Side-chain swaps in a minibinder against a Porphyromonas nitroreductase domain-containing protein

The target was a nitroreductase domain-containing protein from Porphyromonas.

Target sequence: MSHVHFISSKRKSIRKFAPVPVPQEAVQEILEVGLRAPSSMSTNATRFIVVEDKSTLEALSKSKKMGSKFLAEAPLAIVVAVDLNKSRRPEAEAAIAATMMQLAVTDLELGSCWIHVADSTSPEGEESEAIVKRVLNTPPSIGVLCILALGVPANDEDLAFRDIEIDWGRVSIDTFKDIED

Starting binder sequence: MSEEEFIEIFQSIMLFFVEIRRALYRGGLSDDEYARLIRRYAEPVLRRVKRSRDPALVRKMIRLLERLRELFEARGYRRSAEALEEEIRRVRS

Structure prediction before any mutation:
């Protein structure tokens, strides 16, 4: 089994973390991976905001109607953003970087969870991105795709290999072909 | 054991894992040099883990040593993998 295959078989959303800090050396490696992500025409428009301040994490946890509350208990988050004035494909570039970073997190025996911000709303109906940008004091030119919560998993079983049945019917060769029963 | 001491030992285990893994991916060392690096970095952490008598710290150390062993074996570093197996046996004893 290749190393990339092994990592991809382990990565899943992990929302509960041990009460220990993430080593700075691990955070640095994760950021280096994100900063190396491919971009259209090498614009390098992605931006990353590391959040470890507890009050800031609590504020971010309130940004979505569903799926962000656990962030208040996370030891660390990385907000994945993009300079809209530089990027030709902002959503795609940010998603590529965030996905590569999630694989790096898993390879470091850490856990992460993708908290989608773009096109999301708070319990009060405000756009989640507007809340996140206000909390982080970002300028109008910065778009926010997601927040990656990360830390040491509270349960090591969450890092176990996942033997997922592969649906080969979703693969076509040369042209699109429907799945035959 | 205090909560502060538990956290400190846990972070030492994680740092050991991160640093040995980083050294492997960077390359540039022989199998013998990796094996020596592993033994050098493991010794103080393993001593603290065993002295703690904390089952969670023991389990974490073993899990990360096993992950490192798998990584070194996959790259053909037989002596380094043997060094890691020896450390696993020491943690279990």
């Amino acid at each position: 089994m290749s190393h990339v295959h092994f990592i991809s078989s382990k990565r899943k959303s992990i929302r509960k973390f041990a009460p220990v800090p993430v080593p700075q050396e691990a955070v640095q490696e994760i950021l280096e991976v994100g900063l190396r992500a491919p971009s259209s025409m090498s614009t390098n428009a992605t931006r990353f905001i590391v959040v470890e301040d507890k009050s800031t994490l609590e504020a971010l946890s309130k940004s979505k109607k569903m799926g962000s509350k656990f962030l208040a208990e996370a030891p660390l988050a990385i907000v994945v953003a993009v300079d809209l004035n530089k990027s030709r494909r902002p959503e795609a570039e940010a998603a590529i970087a965030a996905t590569m970073m999630q694989l790096a997190v898993t390879d470091l025996e850490l856990g992460s969870c993708w908290i989608h911000v773009a096109d999301s709303t708070s319990p009060e109906g405000e756009e989640s991105e507007a809340i996140v940008k206000r909390v982080l004091n970002t300028p109008p030119s910065i778009g926010v795709l997601c927040i990656l919560a990360l830390g040491v998993p509270a349960n090591d079983e969450d890092l176990a290999f996942r033997d997922i049945e592969i649906d080969w019917g979703r693969v076509s060769i040369d042209t699109f072909k429907d799945i035959e029963d | 054991m205090s909560e502060e001491e538990f956290i400190e030992i846990f972070q030492s285990i994680m740092l050991f894992f991160v640093e040995i893994r980083r050294a492997l991916y960077r390359g540039g060392l022989s199998d013998d040099e990796y094996a020596r690096l592993i033994r050098r970095y493991a010794e103080p952490v393993l001593r603290r883990v065993k002295r703690s008598r904390d089952p969670a710290l023991v389990r974490k150390m073993i899990r990360l040593l096993e992950r490192l062993r798998e990584l070194f074996e996959a790259r053909g570093y037989r002596r380094s993998a043997e060094a890691l197996e020896e450390e696993i046996r020491r943690v279990r004893s």

Binding was never measured, and every structure and outcome described here is a computed prediction.

The first design made the swaps F10M/R67E/L71W in the starting binder. F10 had rested on the target's V20 and V152, R67 had formed a salt bridge with its E109 near the like-charged K10, and L71 had grazed its H3. The design scored below the start, which remained the running best. W71 settled against H3, but M10 lost V152, and E67 paired with K10 while facing the negative E109. Reversing the charge probably just exchanged one repulsion for another.

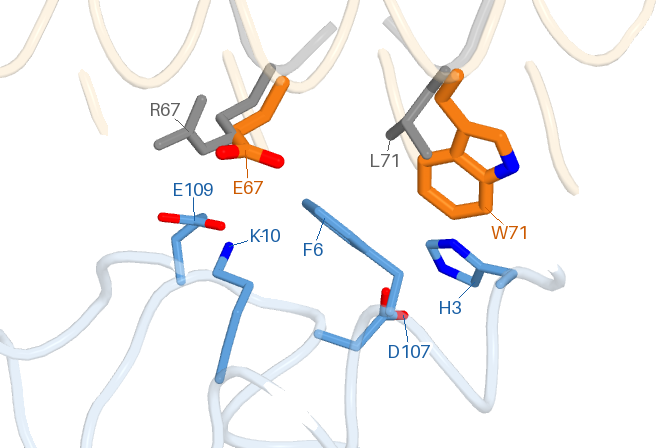
R67E/L71W beside target H3, F6, K10, D107 and E109, with old side chains in gray, new ones in orange and target residues in blue. These views use one predicted model apiece and draw its polar contacts as dashes; the description keeps to bonds found in a majority of the models.

R63K/L64F changed two neighbors on the binder's third helix, where R63 had made a salt bridge with target D156 and L64 had leaned on target E109. This design ranked lower than the start. F64 still met E109, but K63 only brushed E109 and D156. Lysine keeps arginine's charge, yet its shorter reach may have cost the salt bridge.

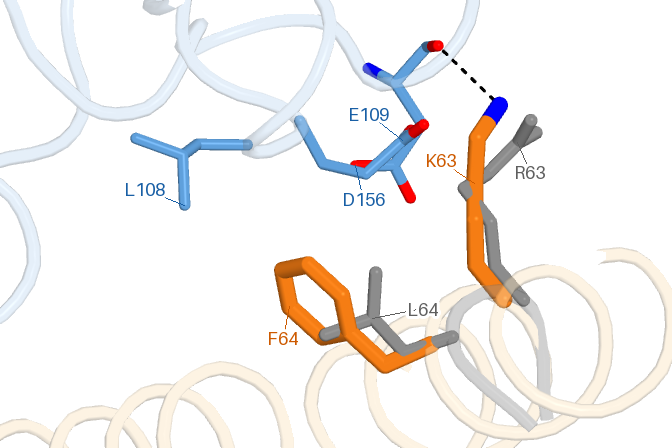
R63K/L64F with target L108, E109 and D156.

In R21K/R67K, lysines replaced the arginine that paired with target E109 and a first-helix arginine that bridged to target E29 and D107 while lying against L108. The result fell far below the start. No reliable placement on the target emerged, so new contacts could not be read. One or both sites may depend on arginine's broad guanidinium group, which can donate several hydrogen bonds at once.

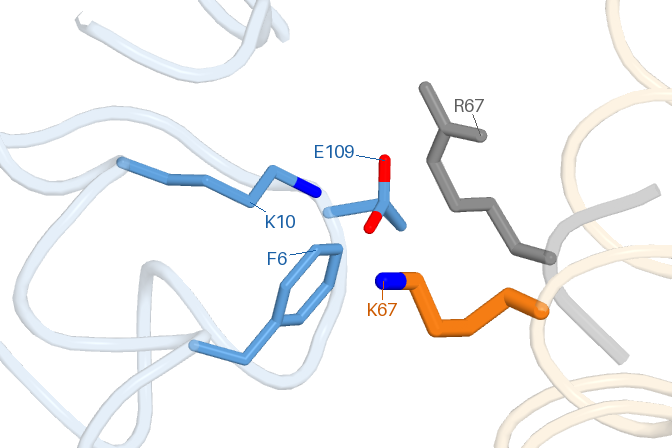
R67K with target F6, K10 and E109.

Next came F17L/R22Q/R63V. F17 had covered the target's L108 and E109, R22 had hydrogen-bonded to its backbone at E25, and R63 had paired with its D156. The design came out far behind the start in the prediction, and its position on the target was uncertain. Losing an aromatic ring and two positive charges at an acidic surface was a plausible cause, though their shares could not be separated.

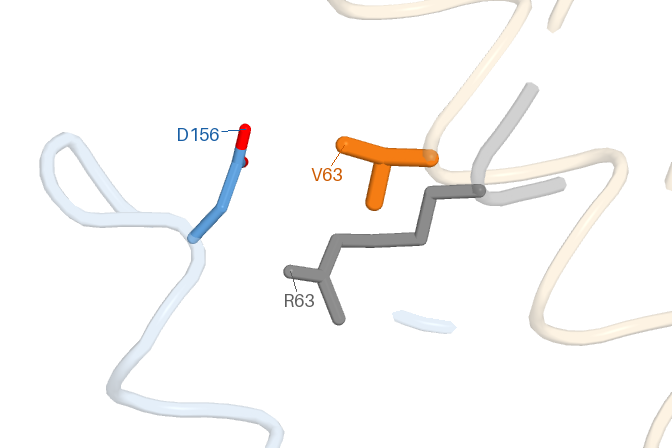
R63V with target D156.

F10Y/L64I altered the ring that sat on target V20 and V152 and the leucine that touched target E109. Predicted affinity was lower than for the start. Y10 kept both valine contacts, but I64 had no lasting partner, binder R67 lost its salt bridge to E109, and binder L15 left target E25. Isoleucine branches close to the backbone and may have fitted less well beside E109.

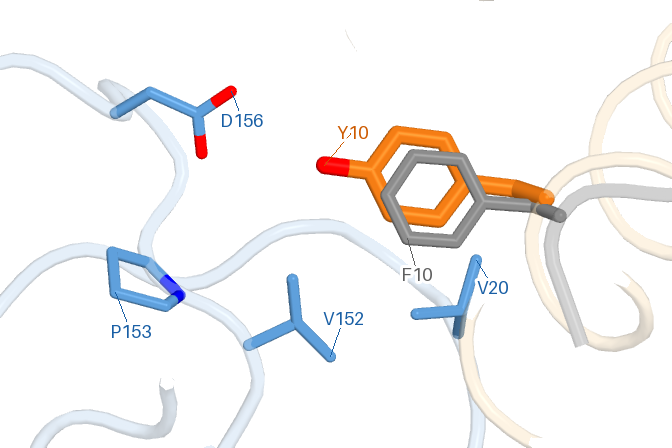
F10Y with target V20, V152, P153 and D156.

The following design carried I7L/E19T/V58R. Binder I7 had lain against target P21, E19 had sat near the like-charged target E25, and V58 had made no regular contact. It was inferior to the start by the score. L7 shifted to target V20, while T19 and R58 held no steady contact. Any relief of charge repulsion was apparently outweighed, perhaps by the loss of P21 or by an effect of R58 on the binder's own fold.

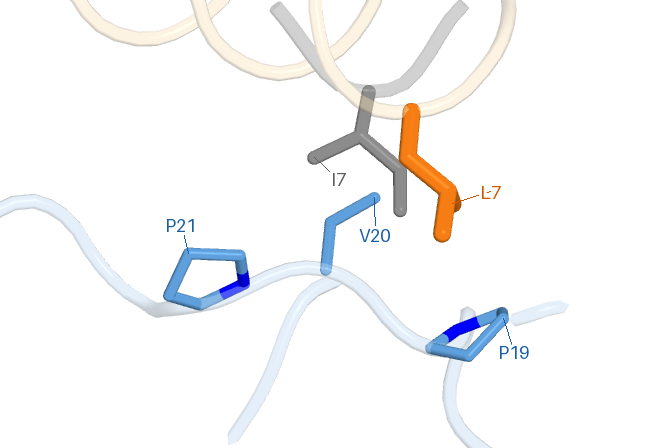
I7L with target P19, V20 and P21.

A74M/R75Y changed two third-helix residues that had made no lasting contact with the target. The design scored above the start and became the running best. M74 now lay against target H3, and Y75 grazed it. Binder Y25 also closed in on H3, and binder R22 gained a salt bridge with target E29. Enclosing the histidine more fully probably helped, with the long methionine reaching where alanine could not.

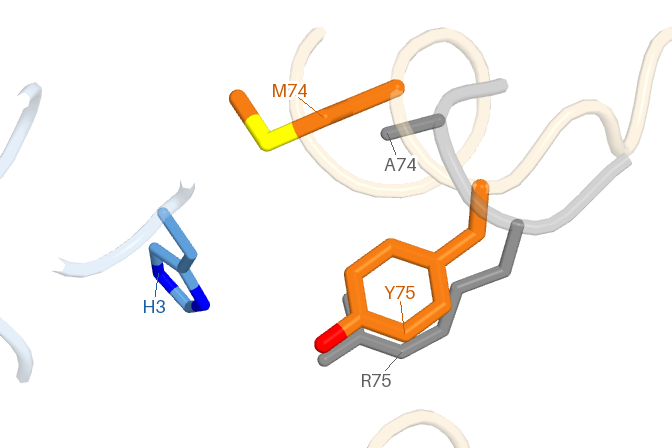
A74M/R75Y with target H3.

On this new background, K60H/R67N replaced a lysine paired with target D156 and the arginine that bridged to target E109 and now also touched target F6. It ranked far lower than the running best. H60 only skimmed target V152 and L159, while N67 hydrogen-bonded to E109 and the backbone of L159. Binder R63 moved its salt bridge from E109 to D156. E109 thus lost both arginine partners, and neutral hydrogen bonds seemed a poor substitute.

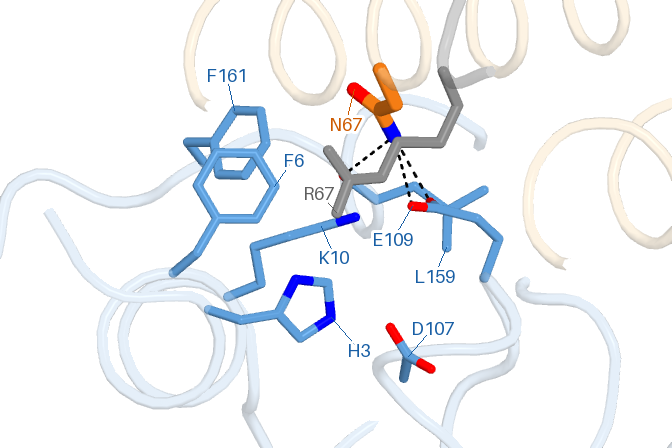
R67N with target H3, F6, K10, D107, E109, L159 and F161.

R63P/R67K/Y75L followed. In the running best, both arginines formed salt bridges with target E109, R63 also bonded to the target backbone at D156, and Y75 lightly touched target H3. The design scored far below it and yielded no trustworthy arrangement of the complex. Proline lacks the backbone hydrogen that a helix uses for bonding, so it may have distorted the third helix as well as removing a charge.

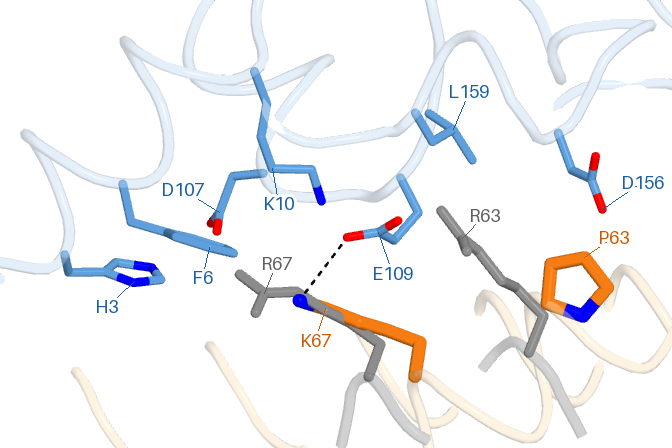
R63P/R67K with target H3, F6, K10, D107, E109, D156 and L159.

F10K/R22V/R63F involved the ring on target V20 and V152 and the arginines paired with target E29 and E109. Predicted affinity was far lower than for the running best, and the binder could not be placed with confidence. A charge beside two valines, together with nonpolar groups facing carboxylates, probably mismatched both kinds of surface.

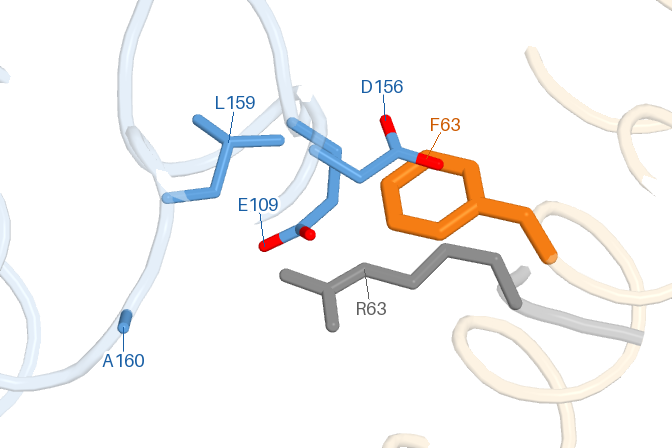
R63F, laid onto the earlier design's pose, with target E109, D156, L159 and A160.

Before the swaps Y25A/R67G, Y25 had hydrogen-bonded to and rested on target H3 and D107, and R67 had engaged target F6 and E109. The design came out far behind the running best in the prediction. A25 made no stable contact, G67 scarcely reached E109, and binder R21 lost its bridge to target E29. New contacts from binder M14 and V18 to target L110 and E25, respectively, apparently could not replace two large polar side chains. Glycine may also have loosened the helix.

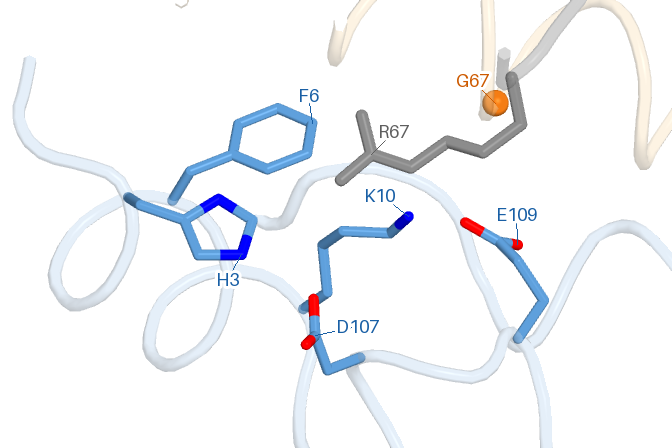
R67G with target H3, F6, K10, D107 and E109.

Y41K/R48K/Y77K placed lysines at two second-helix positions and one loop position, none of which had been in steady contact with the target. It ranked higher and became the running best. The lysines found no target partners either, and binder R21 lost its packing and backbone hydrogen bond at target D107. The contacts did not explain the gain.

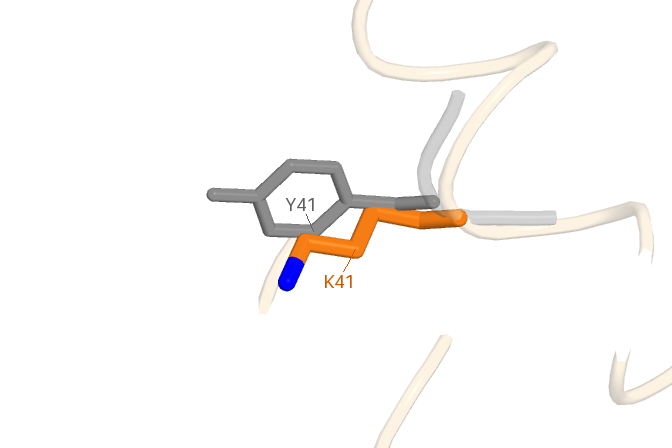
Y41K, with no target residue close enough to be drawn.

With those lysines retained, L15Q/R67W replaced a leucine that grazed target P23 and E25 and an arginine that now bridged to both target D107 and E109. The design was far inferior to the running best by the score. Q15 had no regular partner, and W67 spread over target F6, I7 and E109 without either salt bridge. Added nonpolar contact seemed unable to stand in for charge pairing, although Q15 may have contributed to the loss.

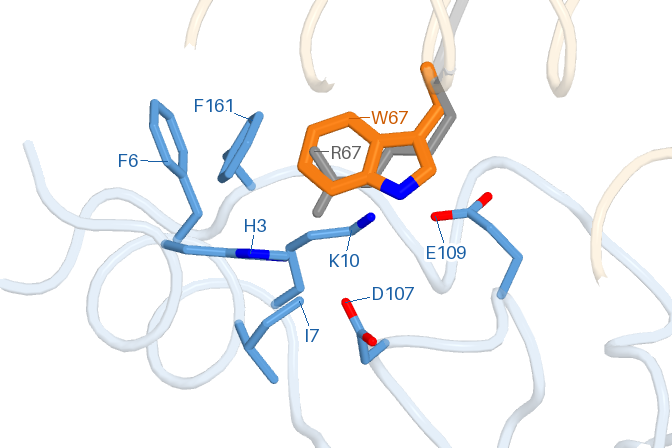
R67W with target H3, F6, I7, K10, D107, E109 and F161.

In S12D/R22K, the serine had lacked a target partner, while the arginine had bonded to the backbone of target E25 and paired with target E29. The design scored about level with the running best and was not carried forward. Neither new residue held a steady contact, though binder R21 regained its hydrogen bond to the backbone of target D107. The bonds made by R22 appeared dispensable, at least when the positive charge remained.

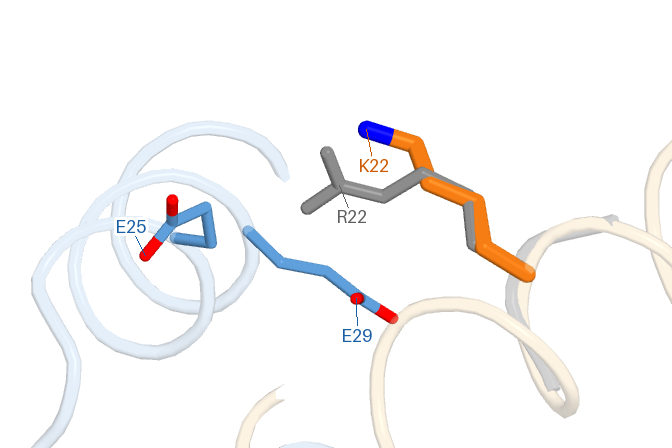
R22K with target E25 and E29.

R21V/E70M exchanged the arginine that linked target E29, D107 and L108, and a glutamate that skimmed target F6. It ranked lower than the running best. M70 settled on target F6, but V21 only brushed L108 and could form neither salt bridge. Those losses probably outweighed gains elsewhere, including a bridge from binder R22 to target E32.

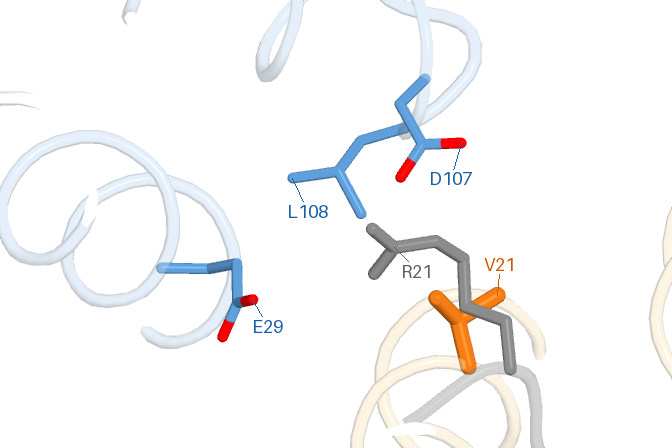
R21V with target E29, D107 and L108.

F10H/V18I changed the ring on target V20 and V152 and a valine in faint contact with target E25, A26 and L108. The design came out ahead in the prediction and became the running best. H10 kept both valine contacts, I18 fitted against target P23, E25 and A26, and binder F6 reached target V20. Isoleucine's extra carbon may have filled a small gap, though neither swap was tested alone.

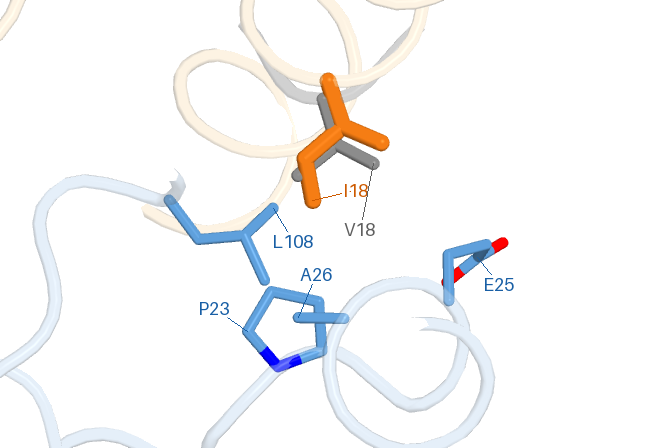
V18I with target P23, E25, A26 and L108.

F6L/F17M/L64K was built on that design, in which binder F6 touched target V20, F17 covered target L108 and E109, and L64 also met E109. Predicted affinity was far lower than for the running best. K64 formed a salt bridge with E109, but L6 lost its contact and M17 only grazed E109. Binder I7 and H10 also parted from target P21 and V152, respectively. Removing two aromatic rings probably unseated the first helix more than one new ion pair could offset.

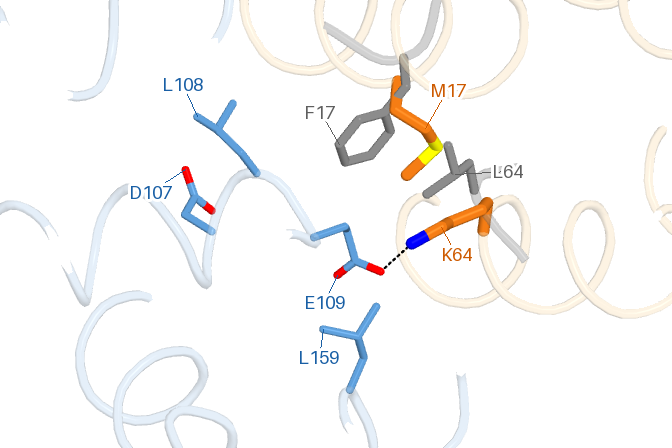
F17M/L64K with target D107, L108, E109 and L159.

The best design overall combined F10H/V18I/Y41K/R48K/A74M/R75Y/Y77K. It ranked far higher than the start, and its interface was predicted with confidence.

Final binder sequence: MSEEEFIEIHQSIMLFFIEIRRALYRGGLSDDEYARLIRRKAEPVLRKVKRSRDPALVRKMIRLLERLRELFEMYGKRRSAEALEEEIRRVRS

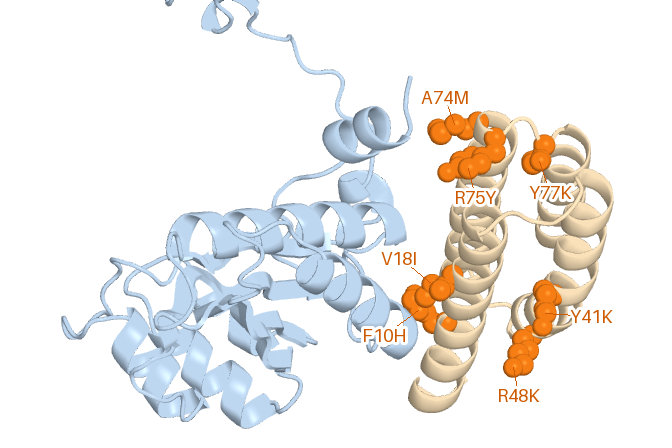
The whole final complex, with the target in pale blue, the binder in pale orange and side chains that differ from the start as orange spheres.

The predictions favored a binder whose first helix laid mostly nonpolar side chains along the target's V20, P21, P23, A26 and L108. Binder F6, I7, M14, F17 and I18 supplied that surface, and both designs that removed the ring at position 17 fell far behind. At position 10, histidine together with I18 was favored, whereas designs containing methionine, tyrosine or lysine there were not. Around target H3, the preferred arrangement was a hydrogen-bonding tyrosine at binder position 25, supported by the nonpolar L71 and M74.

Opposite the target's acidic E29, D107, E109 and D156, the predictions favored arginine at binder positions 21, 63 and 67, with leucine at 64. Every design that replaced one of these scored lower, even when lysine preserved an arginine's charge, whereas position 22 tolerated lysine. In the final model R63 and R67 touched the target without salt bridges, so their shape may have mattered along with their charge. Because swaps always came in groups, these preferences remained inferences. On that evidence, the changes to avoid were shortening or neutralizing those arginines, trimming the aromatic side chains at positions 6, 17 and 25, and putting proline or glycine in the third helix.